Interviewer: The target is a Fido domain-containing protein from the Microgenomates group: MVSENTSELEHDVDQRIVERVCNLTHQSIYAHARLIREIGGTPGLRDESILNSAISAPFATFYNEDLHPTIFDKAGALMRSISLDHPFVDGNKRVSLTMTAAFLFEHGFALKDSLGDDGIVEFCLSIARGERTVEEIANWLRNNTDRASARSFKKIMEQLHDTASA

The starting minibinder is: MIEELIKEFEKEVEEKGFSISDLFEALAKVAIKMKKEGVSKEEIEEVFNRILDFVKKVLKKRKNPELSEVYLAIFKLYFAEFIKILI

Where do they meet?

Designer: Mainly along the binder's second and fourth helices. They cover a hydrophobic target surface that includes F105, F153, I156, M157 and L160. Nearby, the target presents the acidic D113 and D117 and the basic R94. All structures and binding effects here are computed predictions, with no experimental measurements behind them.

Interviewer: Would the binder replacement I85->T count as affinity-maturing?

Designer: No, predicted affinity stays flat, so the starting design remains the baseline. Near the end of helix 4, threonine rests against the target's M157, L160 and H161, just as isoleucine does. A smaller, more polar side chain seems tolerable here.

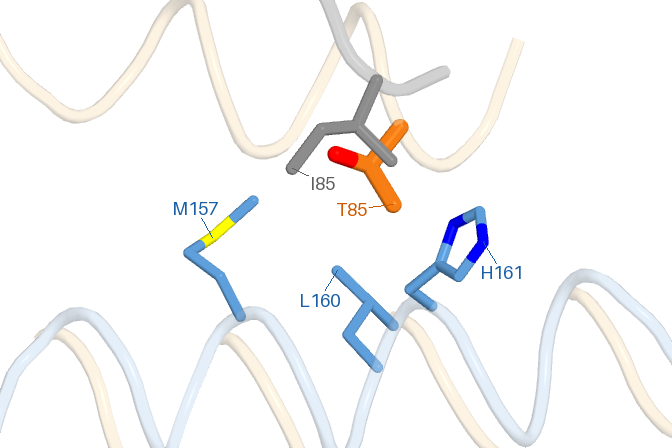
I85->T beside target M157, L160 and H161, with the old side chain gray, the new one orange and target residues blue. Only one of the repeated predictions is pictured each time, with dashes for its possible hydrogen bonds; a bond that most other predictions lack is treated as absent in the text.

Interviewer: How do you rate I20->V?

Designer: Most likely neutral, by prediction, and not kept. Both side chains only graze the target's D113 from helix 2, so trimming one carbon probably costs little.

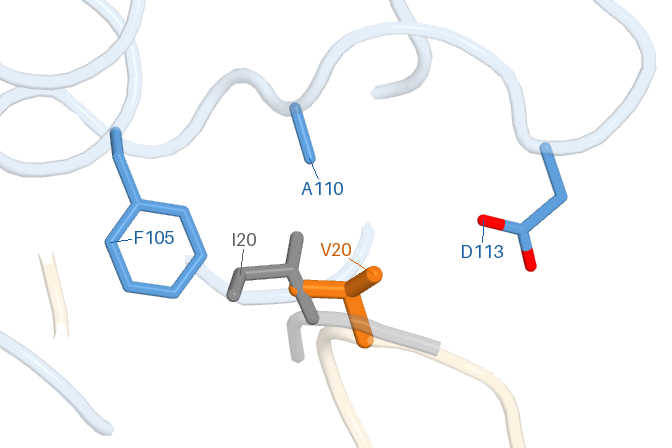
I20->V with target F105, A110 and D113.

Interviewer: True or false: A28->R with F82->Y binds less tightly than the baseline.

Designer: False; predicted binding is roughly equal, and the baseline stands. On helix 2, arginine keeps alanine's contact with target I156 and hydrogen-bonds to Q159, but approaches the like-charged R151. On helix 4, tyrosine adds target F153 and I156 to phenylalanine's M157 and L160. Gains and costs may cancel.

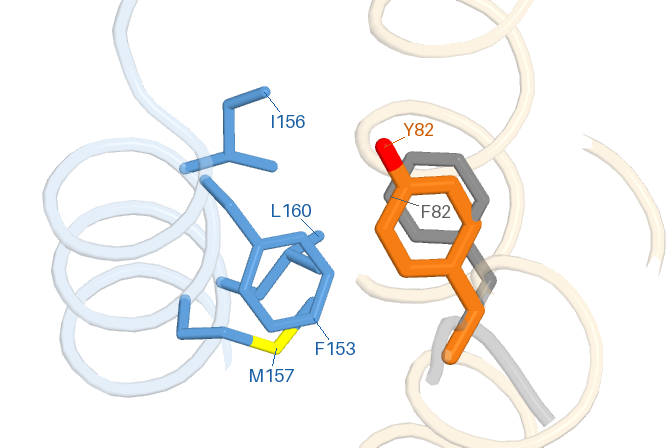
F82->Y with target F153, I156, M157 and L160.

Interviewer: I only have budget for improvements. Does K35->R with L77->H qualify?

Designer: It doesn't; predicted binding goes down. Arginine on helix 2 keeps target T163 and A164 but loses L160. Histidine on helix 4 keeps target Q27 but loses Y30. Either loss of hydrophobic contact could be responsible.

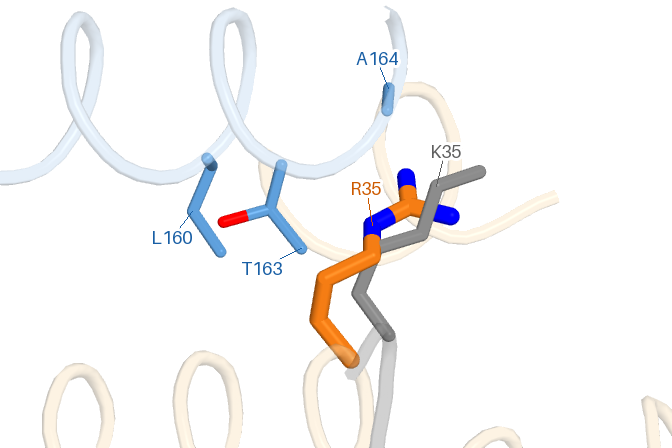
K35->R with target L160, T163 and A164.

Interviewer: Is P65->K with E81->Q an affinity-maturing change?

Designer: Yes, it matures predicted affinity and becomes the baseline. Both sit on helix 4, and neither original residue touches the target steadily. K65 makes a backbone hydrogen bond to target D117, plausibly because lysine has the amide hydrogen that proline lacks. Q81 merely brushes target Q27, E106 and F153. The pair also makes the binder less negative near acidic residues, but I can't divide the credit.

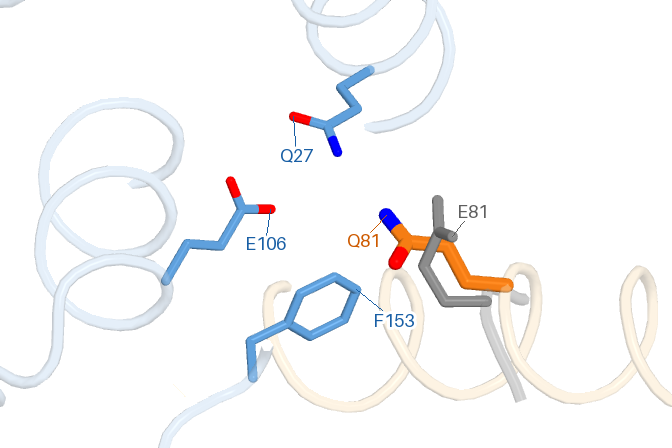
E81->Q with target Q27, E106 and F153.

Interviewer: What is your rating of N64->Q?

Designer: Most likely beneficial, according to the prediction, and it joins the baseline. In the loop before helix 4, both amides hydrogen-bond to the backbone of target D113 and L115. Glutamine's extra length may ease the geometry, though the contacts themselves don't explain the gain.

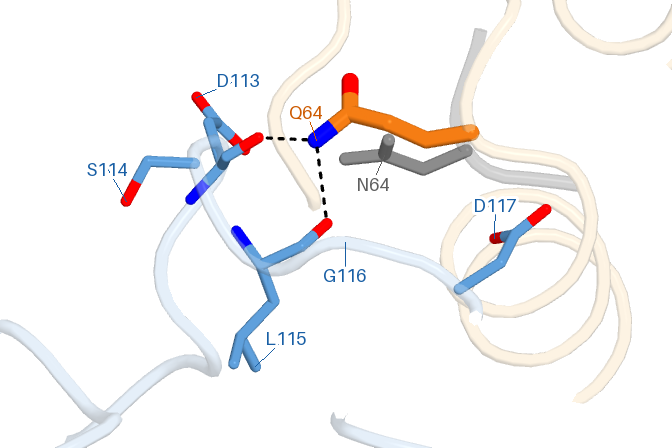
N64->Q with the target stretch from D113 to D117.

Interviewer: True or false: K65->L weakens binding relative to the baseline.

Designer: True, it is predicted to bind less tightly. The backbone bond to target D117 survives, so that bond isn't the whole story. I infer that lysine's positive charge suits these acidic surroundings better than a hydrophobic group does.

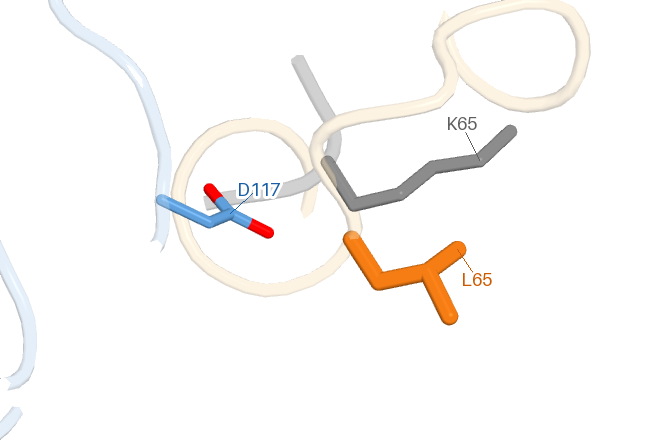
K65->L with target D117.

Interviewer: Does F82->Y alone earn a place in my budget?

Designer: No, computed binding falls. Tyrosine keeps target M157 and L160 and adds I156, so its contacts give no obvious reason. Its hydroxyl may be costly to bury among hydrophobic residues, a cost A28->R could have masked earlier.

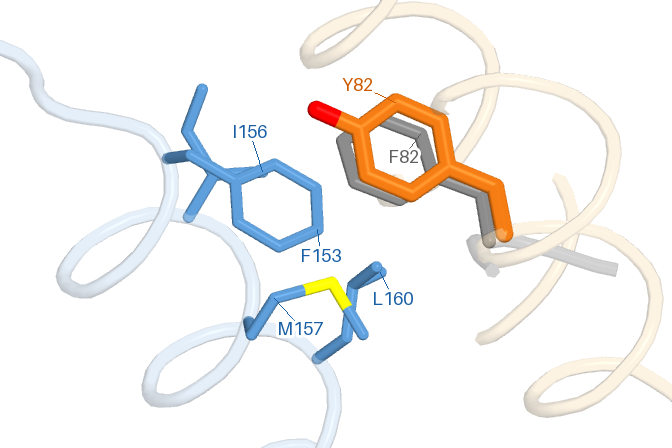
F82->Y with target F153, I156, M157 and L160.

Interviewer: Would S21->A with E66->V mature affinity?

Designer: Yes, predicted affinity rises, and both enter the baseline. On helix 2, position 21 trades a hydrogen bond to the backbone of target S149 for packing against F105. On helix 4, valine gives up glutamate's salt bridge with target R94 and its contacts with I120 and V121, but lies against R94 and D117 and keeps the backbone bond to D117. Binder K35 also gains hydrogen bonds to the target backbone. Removing a negative charge beside D117 may help, though neither replacement is tested alone.

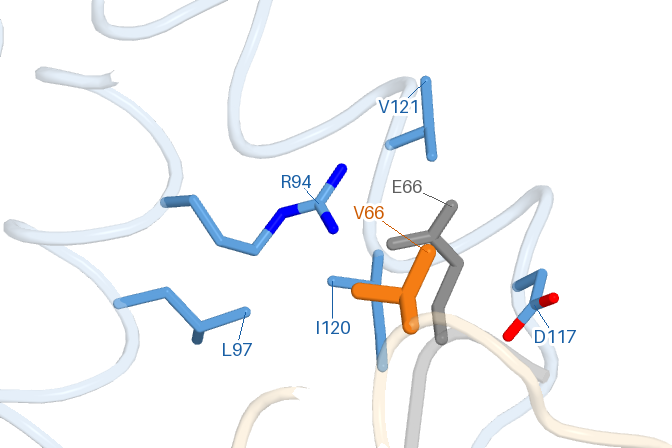
E66->V with target R94, L97, D117, I120 and V121.

Interviewer: Rate L52->Y with F82->Y.

Designer: Most likely harmful, the prediction says, so both are dropped. Position 52, on helix 3, goes from no steady contact to a hydrogen bond with target R34. Y82 adds target F153 and I156, yet binder I20 and A21 lose F105. The new contacts may come at the expense of helix 2's fit.

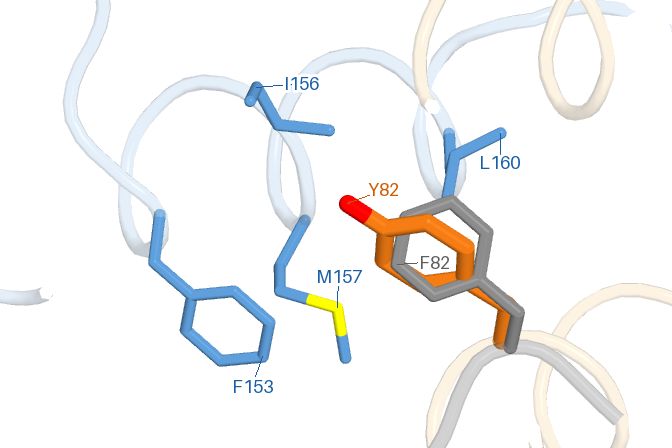
F82->Y with target F153, I156, M157 and L160.

Interviewer: True or false: L67->I with A73->D binds more weakly than the baseline.

Designer: False; the two are predicted to bind about equally, and the baseline stays. Both positions are on helix 4. Isoleucine holds target L111 and D113 but loses I120. Aspartate exchanges alanine's contact with target L35 for a salt bridge to R94 and a hydrogen bond to T98, while nearing the negative E38. That repulsion and the lost packing may offset the new bonds.

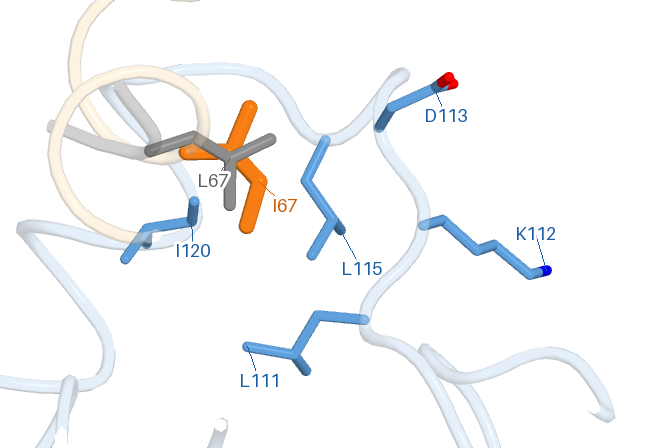
L67->I with target L111, K112, D113, L115 and I120.

Interviewer: Does L67->I with F82->Y qualify for my budget?

Designer: It doesn't; modelled binding declines. This time isoleucine keeps target L111 and I120 and loses D113. Tyrosine adds target F153, while binder F24 loses F153, I156 and M157. I suspect the tyrosine, since it is also unfavorable alone.

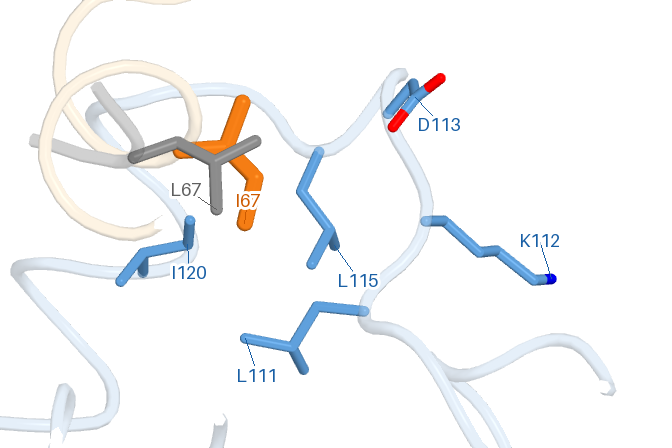
L67->I with target L111, K112, D113, L115 and I120.

Interviewer: Is L52->Y by itself affinity-maturing?

Designer: No, it erodes predicted affinity. Leucine has no steady target contact, and tyrosine only skims E38. Meanwhile binder I20 and A21 again lose target F105, and F24 loses I156. The bulkier ring may shift how the binder's helices sit.

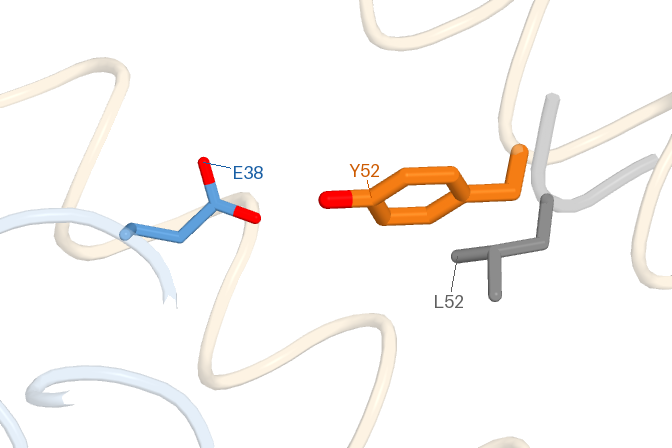
L52->Y with target E38.

Interviewer: How would you rate R62->K with K65->Y?

Designer: The prediction makes it most likely harmful. In the binder's loop, R62 forms a salt bridge with target D113, whereas the shorter lysine finds no steady partner. Y65 retains the backbone bond to target D117 but, like leucine, lacks the positive charge. Both plausibly weaken the attraction to this acidic patch.

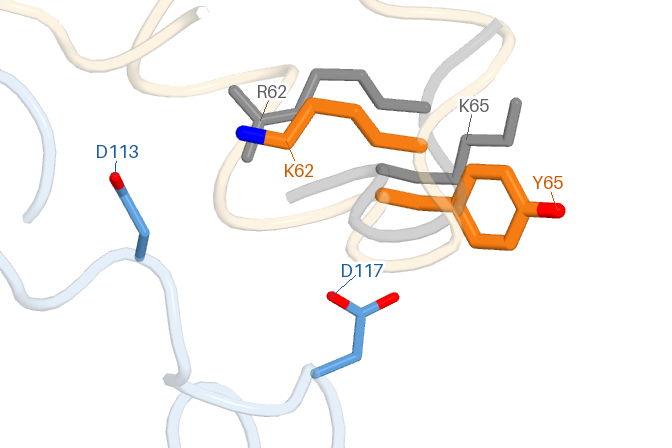
K65->Y and R62->K with target D113 and D117.

Interviewer: True or false: F24->Y with Q81->V binds less tightly than the baseline.

Designer: True, predicted binding is weaker. On helix 2, F24 nestles against target F105, F153, I156 and M157, and tyrosine loses M157. Position 81 touches the target only lightly with either side chain. A hydroxyl in that hydrophobic cluster is a plausible cause, though valine may contribute.

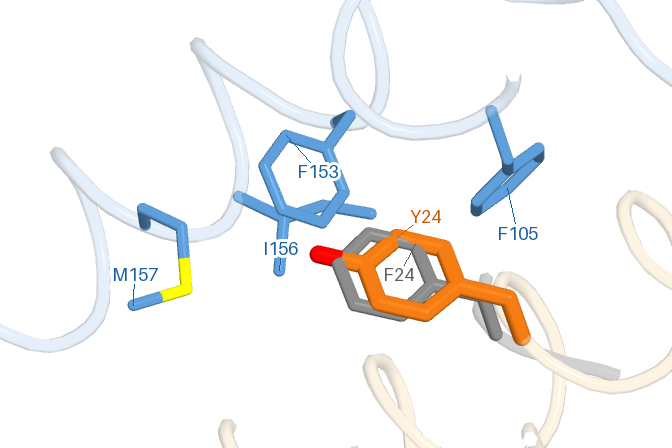
F24->Y with target F105, F153, I156 and M157.

Interviewer: Is F82->Y alone worth my budget on the current baseline?

Designer: No, expected binding goes down. Tyrosine adds target F153 and I156, but binder F24 loses I156 and M157, and A21 loses F105. The two rings share one surface, so enlarging one may displace the other.

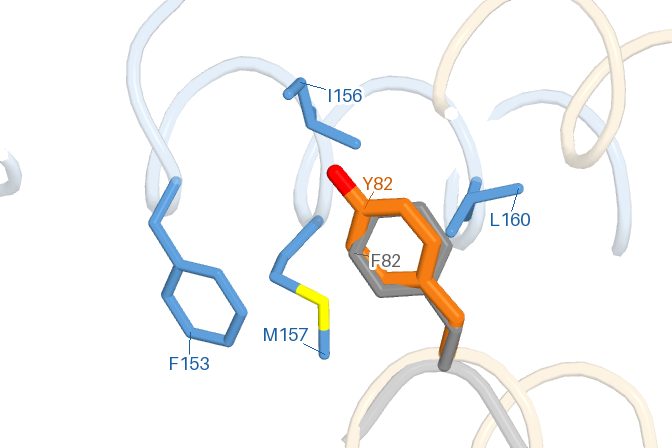
F82->Y with target F153, I156, M157 and L160.

Interviewer: Would you call I32->Q with Q64->N affinity-maturing?

Designer: No, it erodes predicted affinity severely. On helix 2, isoleucine lies against target Q159 and L160, while glutamine only brushes Q159 and T163. N64 keeps the bond to the target's L115 backbone but loses the one to D113. Undoing a favorable replacement while giving up hydrophobic packing probably compounds the damage.

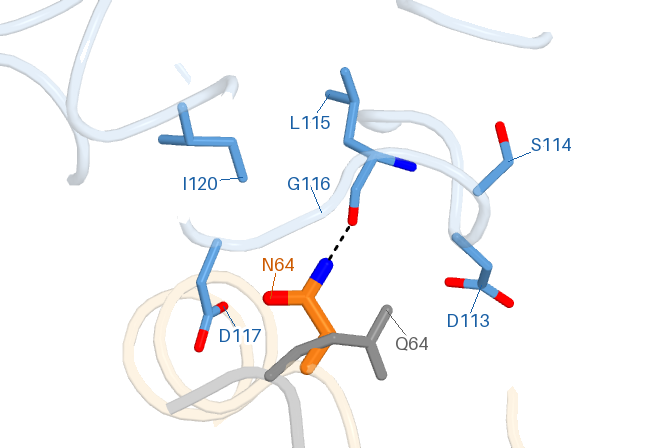
Q64->N with target D113, S114, L115, G116, D117 and I120.

Interviewer: Rate F24->H with I32->L.

Designer: Most likely harmful, as modelled. Of phenylalanine's target partners, histidine retains only F105. Leucine preserves target Q159 and L160 and adds I156. That points toward the smaller, more polar ring at 24, although the pair isn't separated.

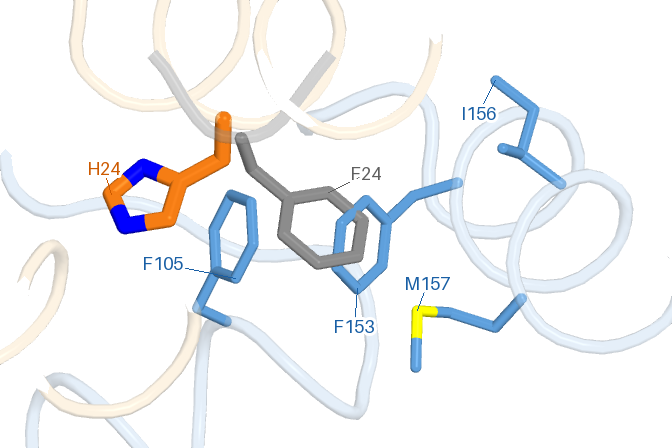
F24->H with target F105, F153, I156 and M157.

Interviewer: Which design comes out best overall?

Designer: The one carrying S21->A, N64->Q, P65->K, E66->V and E81->Q. It is predicted to bind far better than the start, with a confidently modelled interface. Its sequence is: MIEELIKEFEKEVEEKGFSIADLFEALAKVAIKMKKEGVSKEEIEEVFNRILDFVKKVLKKRKQKVLSEVYLAIFKLYFAQFIKILI

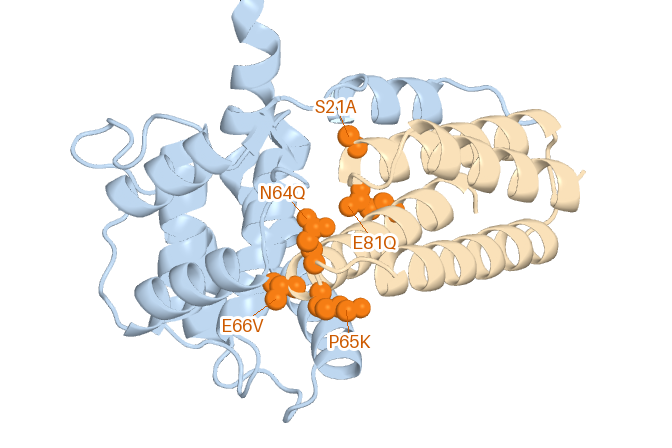
The final complex, target pale blue and binder pale orange, with side chains that differ from the start as orange spheres.

Interviewer: So what does this target want from a binder?

Designer: The predictions favor nonpolar side chains over its hydrophobic surface: phenylalanine at binder positions 24 and 82, and an aliphatic residue at 32. In the best design, binder L67, V70, I74, L77 and Y78 extend that packing along helix 4, while K35 bonds to the target backbone around L160 to T163.

Against the target's acidic D113 and D117, they favor arginine at binder position 62, glutamine at 64 and lysine at 65. Valine at 66 is favored together with alanine at 21, and glutamine at 81 in company with K65. Positions 20 and 85 appear to tolerate modest trimming.

They argue against tyrosine at 52 or 82 and leucine at 65 and, less directly, against polar replacements at 24, 32 and 77. An added contact deserves caution when neighboring residues lose theirs.